# Mutating a nanobody against a bacterial HPt domain

The target, a bacterial HPt domain-containing protein: MITIEKLNSFGADTTDGLERCFGNESLYLKLVTTIPEDSTFERLNQKIAEKNLDGAFEAAHALKGVLGNLSLTPLYEIAVEITELLRNRTQMDYSELLAKFFAKKDELGKLCAE

The starting nanobody: QVQLVETGGGLVQPGGSLRLSCTASGFEDGAFLTNWVRQAPGKGLEWLSSILGYLELTTYADSVKGRFTISRDNAKNTLYLQMNSLQPDDTAVYFCARLGFGFSGEPGMYWGQGTQVTVSS

This is the structural model for those sequences.
């Protein structure tokens, strides 16, 4: 079960995230638990594999927004990097960035499952 | 310039219905978490409902579950709250609140000015 303490240890700015959720801890924690299961992570991976950089940007941009608004800083920072490269439609090997992003997402998923 | 404008408030009898609208403009990107919140006279803010855009996830406070429905029209950049079976204790100023990015790119909470809903005989 996810807690504020576990999120703080993950590196989230839970003070900021709670404030954005109107001080409602139950709402904030509920929204956070949806992130590891968000199909948009796989959609990003798939769009990059298809070399569809427009679709990849849309997916990365959506994830950046949600991660930033939930103050999930370690994920947000990676999402910003990916989003800015894709904003420019940069042709490069994204595999290392994606691996880092998915590893951090999976770390959050393990915390939510405890 | 970021702006949220609520409309659709008014006076309604107990048991009645209203639909609130919240139109957004000036945001760099789409809405990712959009919310309805109310403040009854002399009370603090009460969160009512949220929609997480690209997940199509909606969630509700227990006090309104089954009576209120949040929805969104992305083409019009408008958030809706359909309120049914209204009772006097639903009387409040209703705000939309949007977690998003302003022109500076910073995440932040943006509020409308609110619309009054009064449920009274």
């Amino acid at each position: 079960m996810i807690t504020i303490e576990k999120l703080n240890s993950f590196g989230a700015d839970t003070t900021d995230g709670l404030e954005r959720c109107f001080g409602n801890e139950s709402l904030y924690l509920k929204l956070v638990t949806t992130i590891p299961e968000d199909s948009t992570f796989e959609r990003l991976n798939q769009k990059i594999a298809e070399k569809n950089l427009d679709g990849a940007f849309e997916a990365a941009h959506a994830l950046k927004g949600v991660l930033g608004n939930l103050s999930l800083t370690p994920l947000y920072e990676i999402a910003v990097e990916i989003t800015e490269l894709l904003r420019n439609r940069t042709q490069m090997d994204y595999s290392e960035l994606l691996a880092k992003f998915f590893a951090k997402k999976d770390e959050l998923g393990k915390l939510c499952a405890e | 310039q970021v702006q949220l404008v609520e409309t659709g408030g008014g006076l309604v009898q107990p048991g009645g219905s209203l639909r609130l609208s919240c139109t957004a403009s000036g945001f760099e990107d789409g809405a990712f978490l959009t919310n309805w919140v109310r403040q009854a006279p002399g009370k603090g803010l009460e969160w009512l409902s949220s929609i997480l855009g690209y997940l199509e996830l909606t969630t509700y406070a227990d006090s309104v579950k089954g009576r209120f429905t949040i929805s969104r029209d992305n083409a019009k950049n408008t958030l809706y709250l359909q309120m049914n079976s209204l009772q006097p204790d639903d009387t409040a100023v209703y705000f939309c609140a949007r977690l998003g990015f302003g022109f500076s790119g910073e995440p932040g909470m943006y509020w409308g000015q609110g619309t009054q809903v009064t449920v009274s005989s």

Residues are numbered sequentially along each chain, not by an antibody scheme.

The site is mostly helical. At one end, target loop residue Phe22 is surrounded by binder Asn35, Met109 and framework residues Val37, Trp47 and Trp111. Binder CDR1 and CDR2 cover target Leu31, Thr34, His61 and Val66, while CDR3 lies against target Arg20 and the helix carrying Lys64, Gly65, Gly68 and Asn69.

Every structure and outcome here is a computed prediction, not a laboratory measurement.

## L99T

L99T leaves the binder about as sticky as before in the prediction, so the start remains the running best. In CDR3, leucine packs against target Arg20 and Asn69; threonine keeps the first contact and hydrogen-bonds to the second. Binder Phe32 loses target Val66, possibly cancelling any gain.

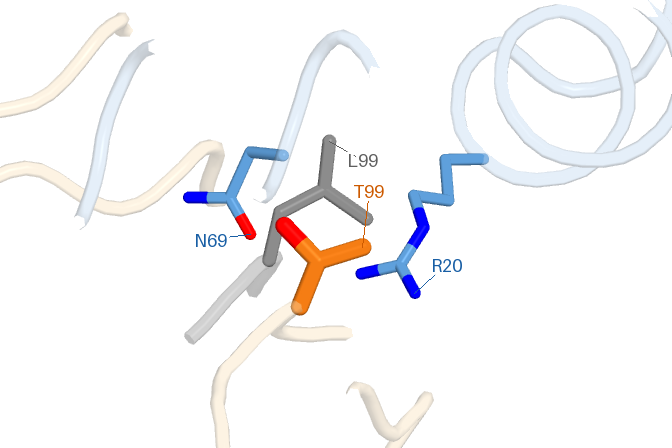
L99T beside target Arg20 and Asn69, with the old side chain gray, the new one orange and target residues blue. Only one of the repeated predictions is pictured each time, with dashes for its possible hydrogen bonds; the text goes by what most predictions agree on, which may be fewer bonds.

## F32T

When you put F32T into CDR1, predicted affinity holds, and the mutation is not kept. The ring rests on target Val66, whereas threonine only grazes target Asn69. In this pose, the ring apparently contributes little.

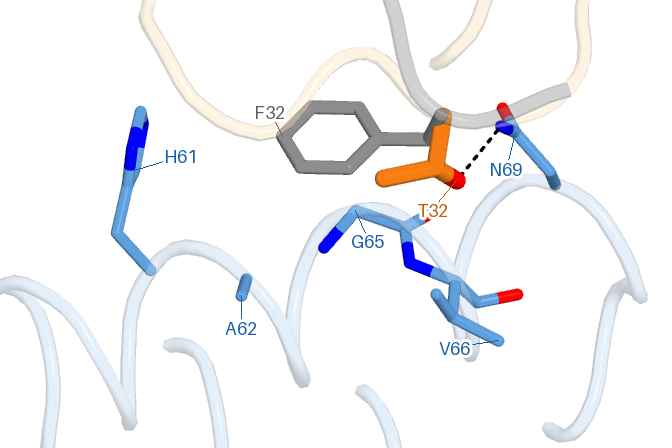
F32T with target Gly65, Val66 and Asn69.

## Y54I, L99E and M109W

The modelled interface after Y54I, L99E and M109W is less stable, and the start stands. The original residues cover target Val66, Arg20, Asn69 and Phe22, but the mutant cannot be placed reliably. Burying a charge or crowding target Phe22 could be responsible.

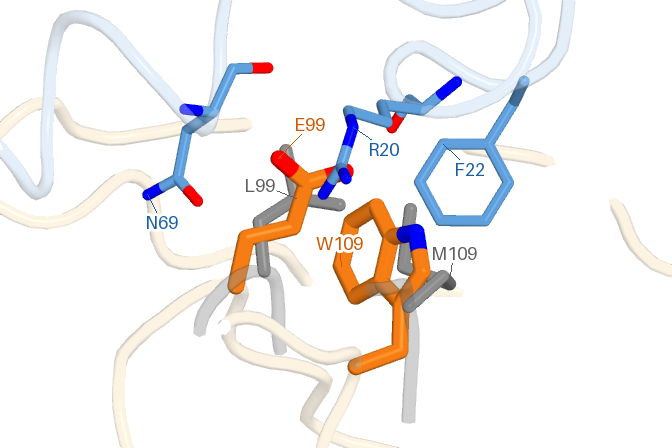
L99E and M109W with target Arg20, Phe22 and Asn69.

## G105I

Relative to the running best, G105I gives an equivalent predicted binder and is dropped. The CDR3 glycine brushes target Tyr76, and isoleucine finds no lasting partner for its added bulk. Binder Ala31 takes over from Phe32 against target Val66.

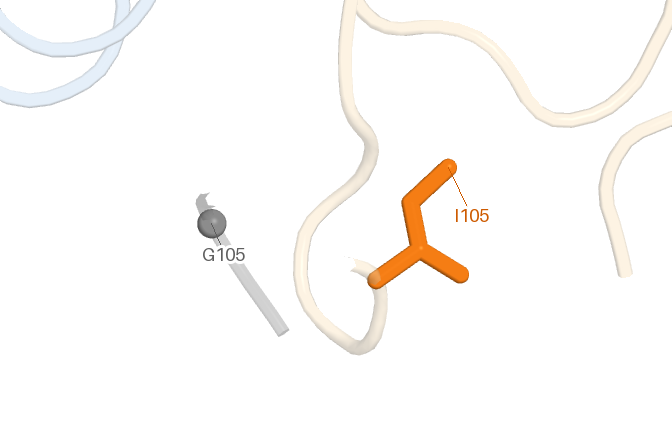
G105I, with the old binder laid onto the new pose.

## D29N, L33P, Y54Q and G108A

D29N, L33P, Y54Q and G108A are predicted to make the binder less sticky, and none is kept. The first three positions originally contact target His61, Leu31 and Val66, respectively, while binder Gly108 skims target Arg20 and Asn69. No dependable pose emerges. Proline might distort CDR1, but its effect is not isolated.

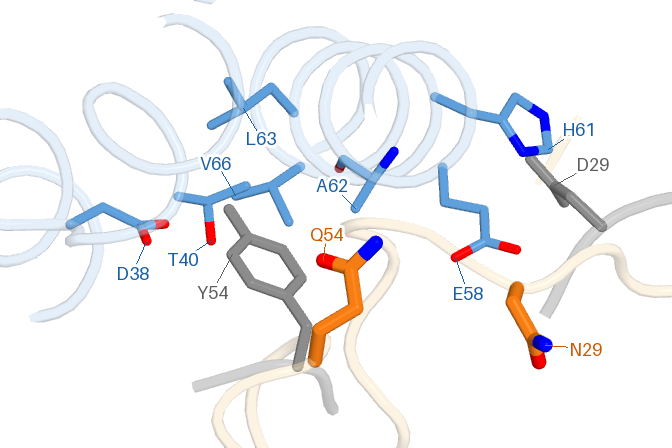
Y54Q and D29N laid onto the earlier pose, near target Asp38, His61 and Val66.

## L33H, L55H, G100L and P107D

With L33H, L55H, G100L and P107D, computed affinity falls, so the start stays. The leucines originally meet target Leu31 and Thr34, the proline meets target Gly68, and the glycine grazes target Asn69. The new pose is uncertain, though making three nonpolar contacts polar plausibly costs packing.

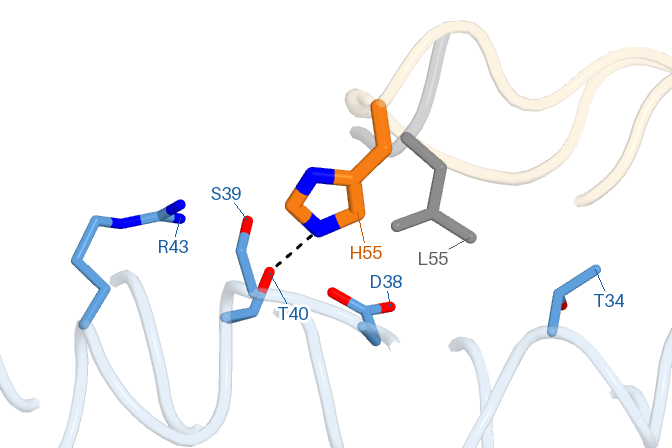
L55H with target Thr34, Asp38 and Thr40.

## T58K

After T58K the interface is predicted to be more stable, and this becomes the running best. Neither side chain at this CDR2 position holds a target contact, so the effect appears indirect. Binder Trp47 gains target Asn24, binder Leu52 gains target Thr34, and the backbone of binder Phe103 hydrogen-bonds to target His61. Binder Phe101 gives up target Lys64.

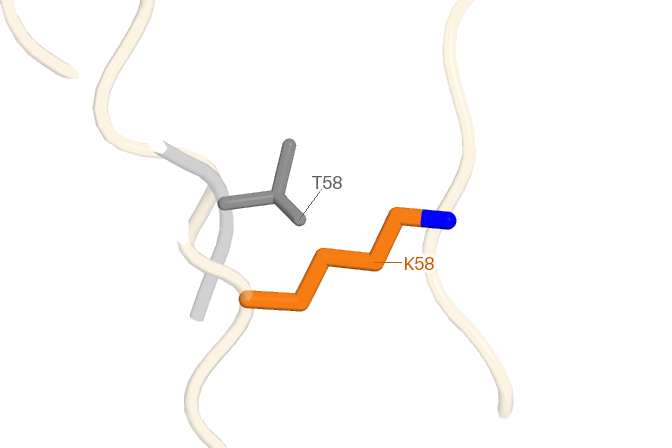
T58K, with no target residue near enough to draw.

## P107R

Against the new running best, P107R makes a poorer predicted binder and is discarded. The CDR3 proline lies against target Arg20, Gly68 and Asn69. Arginine adds a salt bridge to target Asp16 and a hydrogen bond to the Gly68 backbone, but brings positive charge close to target Arg20. The pose shifts, and binder Phe32 loses its packing, which by now spans target Val66, Asn69 and Leu70. These costs probably outweigh the new bonds.

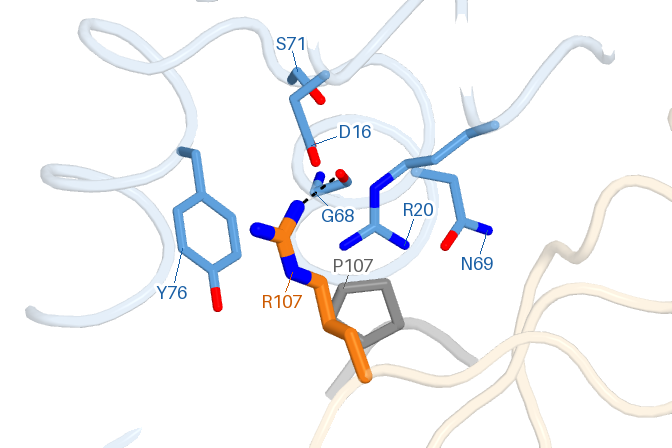
P107R with target Asp16, Arg20 and Gly68.

## F32L, T59R, F103L and S104T

F32L, T59R, F103L and S104T render the modelled binder far less sticky and are dropped. Besides binder Phe32, they replace Thr59, which hydrogen-bonds to target Lys30, and CDR3 residues whose backbones bond to target His61, Lys64 and Arg87. Without a trustworthy pose, lost ring packing and repulsion between arginine and target Lys30 are only guesses.

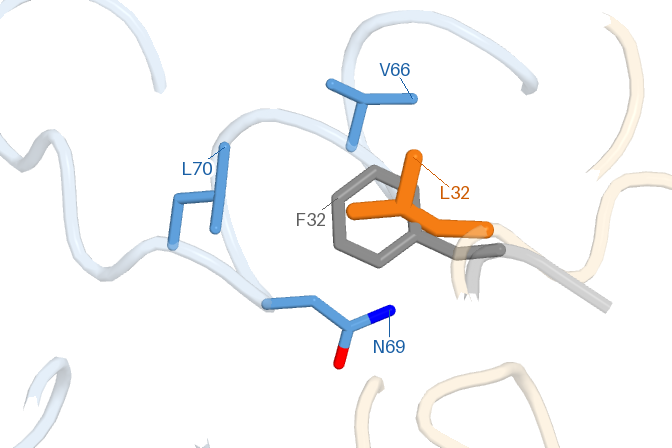
F32L with target Val66, Asn69 and Leu70.

## Y54H, G100N, G102D and F103I

When you introduce Y54H, G100N, G102D and F103I, predicted affinity rises sharply, and all four carry forward. In CDR2, His54 preserves tyrosine's hydrogen bond to target Asp38 and its contact with Val66. In CDR3, Asn100 retains a backbone bond to target Asn69, and Asp102 has no steady partner.

Binder Ile103 trades a backbone bond to target His61 for packing across target Gly68, Asn69 and Tyr76, while binder Phe101 adds a backbone bond to that asparagine. Other CDR3 backbone bonds, to target His61 and Lys64, disappear, as does binder Leu55's contact with target Thr34. The loop seems better seated on a helix that glycine leaves accessible, though no single mutation can take the credit.

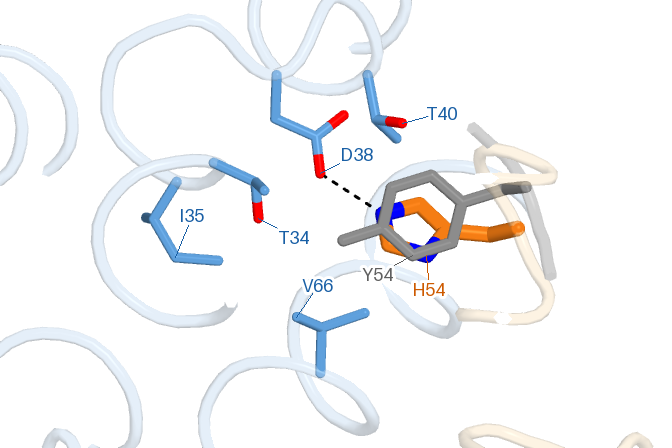
Y54H with target Asp38, Thr40 and Val66.

## L57K, T59Q and I103W

The interface after L57K, T59Q and I103W is expected to be less stable, so they are not kept. In CDR2, position 57 stays marginal, and Gln59 reaches target Leu27 as well as Lys30. Binder Trp103 keeps only target Gly68, and binder Phe101 loses its backbone bond to target Asn69. The indole may be too bulky for the loop to sit closely.

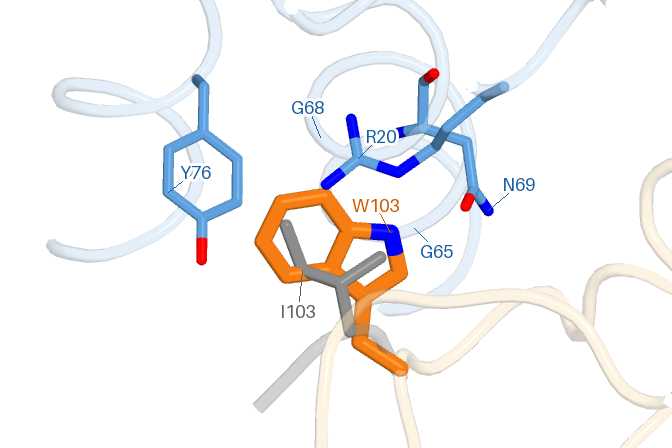
I103W with target Gly68, Asn69 and Tyr76.

## F32Y, N35V and T59I

Compared with the running best, F32Y, N35V and T59I give a far poorer predicted binder and are discarded. Binder Val35 and Ile59 maintain the contacts with target Phe22 and Lys30. Binder Tyr32, however, leaves target Val66, Asn69 and Leu70, and in the shifted pose binder Leu52 moves from target Leu31 and Thr34 to Val66. A hydroxyl may be hard to bury in that largely nonpolar patch.

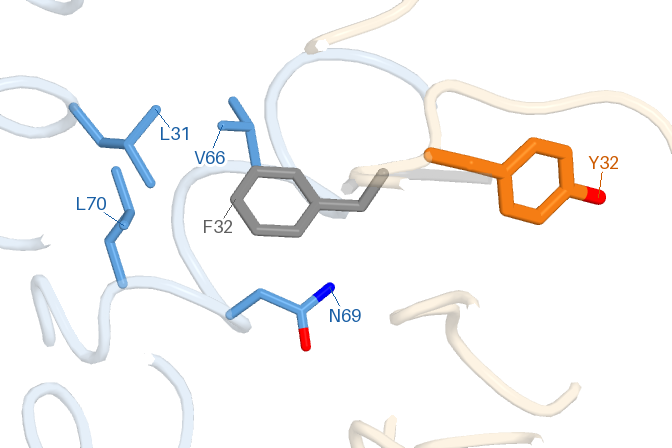
F32Y with target Val66, Asn69 and Leu70.

## L33F, L52F, G53E and M109H

L33F, L52F, G53E and M109H lower the binder's computed stickiness, and the set is dropped. Binder Phe33 extends from target Leu31 to Cys21 and Leu27, binder Phe52 keeps target Leu31 but loses Thr34, and position 53 stays uninvolved. Binder His109 bonds to the backbone of target Arg20 but abandons Phe22. That loss may matter, as may the loss of binder Phe101's backbone bond to target Asn69.

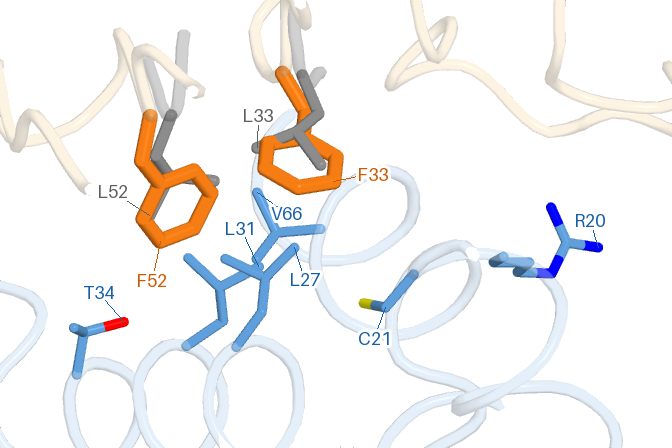
L33F and L52F with target Cys21, Leu27, Leu31 and Thr34.

## G53N, L55R and F101N

With G53N, L55R and F101N, predicted affinity rises, giving a new running best. In CDR2, position 53 still has no steady contact, while Arg55 exchanges leucine's packing against target Asp38 for a hydrogen bond to the backbone of target Thr34. Its charge may also suit the nearby aspartate. In CDR3, Asn101 loses target Val66 but keeps Gly65 and the backbone bond to Asn69, suggesting that the ring is dispensable.

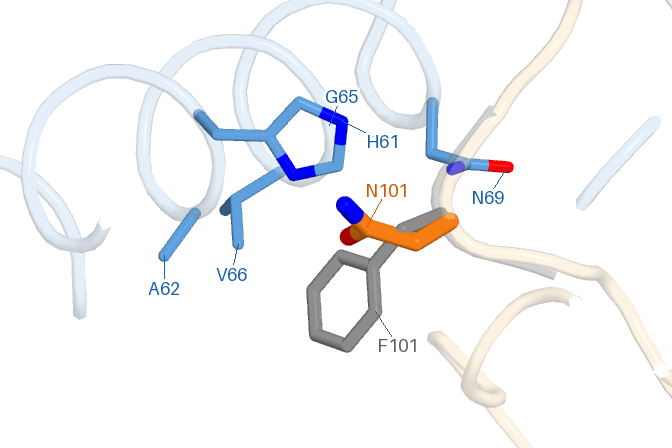
F101N with target Gly65, Val66 and Asn69.

## R55E, L99Y and N101S

The modelled interface is less stable after R55E, L99Y and N101S, so none is retained. Binder Glu55 bonds to target Ser39 instead of Thr34, but sits near the like charge of target Asp38. Binder Tyr99 spreads from target Arg20 onto Gly68 and Asn69, while binder Ser101 loses the backbone bond to that asparagine. The pose shifts and binder Phe32 leaves its patch, perhaps through repulsion or crowding.

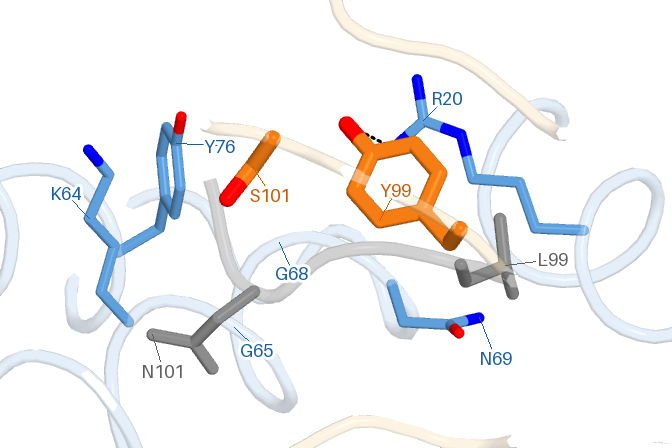
N101S and L99Y near target Arg20, Gly65 and Asn69, with the old binder laid onto the new pose.

## F32I, R55S, N101M and M109F

Relative to the running best, F32I, R55S, N101M and M109F make a much poorer predicted binder and are dropped. Each position surrenders a target contact: Ile32 loses Leu70, Ser55 the bond to Thr34, Met101 the bond to Asn69, and Phe109 loses Arg20. Binder Asn100 also releases target Asn69, as binder Ile103 moves from target Gly68 to His61 and Arg87. CDR3 appears unseated, though the cause cannot be assigned to one mutation.

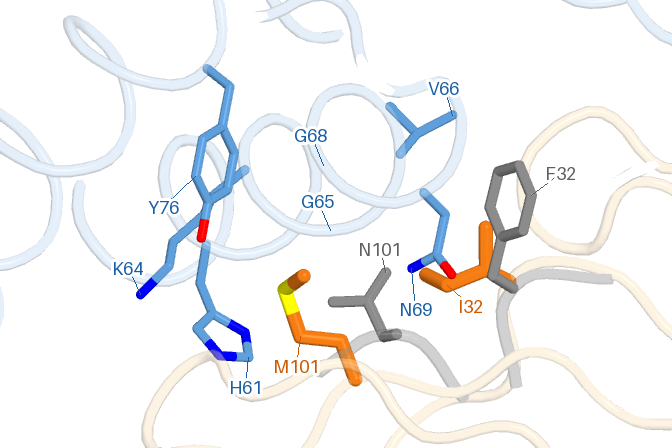
N101M and F32I with target Lys64, Gly65, Val66 and Asn69.

## L52F

L52F alone renders the binder stickier in the prediction and is kept. The CDR2 leucine touches only target Leu31, whereas the larger ring bridges Leu31 and Val66, plausibly filling nonpolar space between them. Binder Thr59 gains target Leu27, and binder Met109 loses target Arg20. In the earlier losing combination this ring does not reach target Val66, so its benefit seems to depend on context.

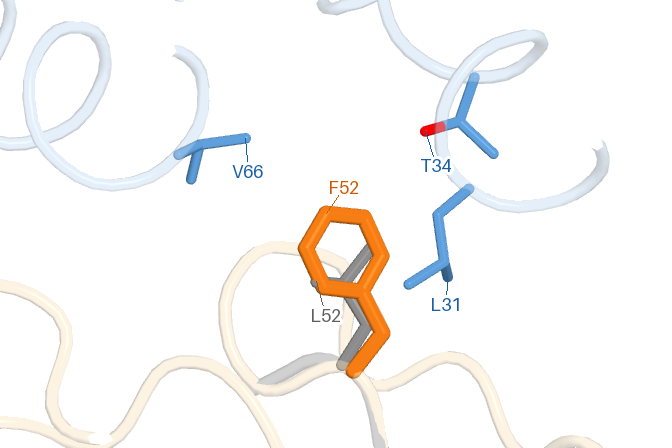
L52F with target Leu31, Thr34 and Val66.

## T34M

When you put T34M into the binder's CDR1, predicted affinity falls steeply, and threonine stays. Neither side chain holds a target contact, and the only change is added packing of binder Leu99 against target Asn69. The contacts do not explain the result; methionine might disturb the nanobody's own packing.

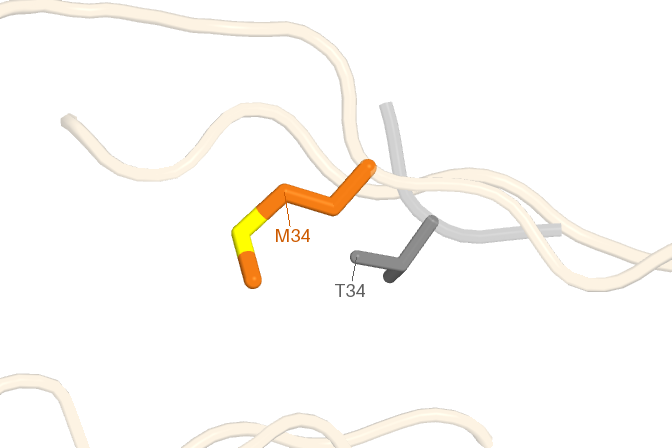
Binder T34M, with no target residue near enough to draw.

## What this target wants

The best design overall carries L52F, G53N, Y54H, L55R, T58K, G100N, F101N, G102D and F103I. It is predicted to bind far better than the start, with a confidently modelled interface.

Its sequence: QVQLVETGGGLVQPGGSLRLSCTASGFEDGAFLTNWVRQAPGKGLEWLSSIFNHRELKTYADSVKGRFTISRDNAKNTLYLQMNSLQPDDTAVYFCARLNNDISGEPGMYWGQGTQVTVSS

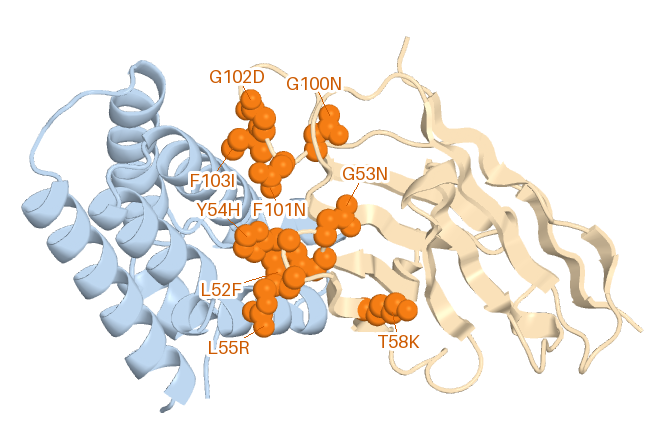
The final complex, with the target pale blue, the binder pale orange and mutated side chains as orange spheres.

The predictions favor a largely hydrophobic cradle around target Phe22, made by binder Asn35, Val37, Trp47, Ala97, Met109 and Trp111. They also favor nonpolar cover for target Leu31, Val66 and Leu70, from binder Phe32, Leu33 and Phe52. Although binder Phe32 is replaceable at the start, once it spans its patch, every design that replaces or displaces it fares worse.

Near target Thr34, Asp38 and Thr40, the favored designs offer hydrogen bonds from binder His54 and Arg55. In CDR3, they bond the backbone of positions 100 and 101 to target Asn69 and set a branched aliphatic side chain at 103 against target Gly68. Binder Lys58 and Thr34 are preferred despite having no steady target contact.

The predictions argue against methionine at binder position 34 and against like charges beside target Arg20 or Asp38. Tyrosine at binder position 32 and tryptophan at 103 also look unfavorable, although these, like the charge beside target Asp38, appear only in combination with other mutations.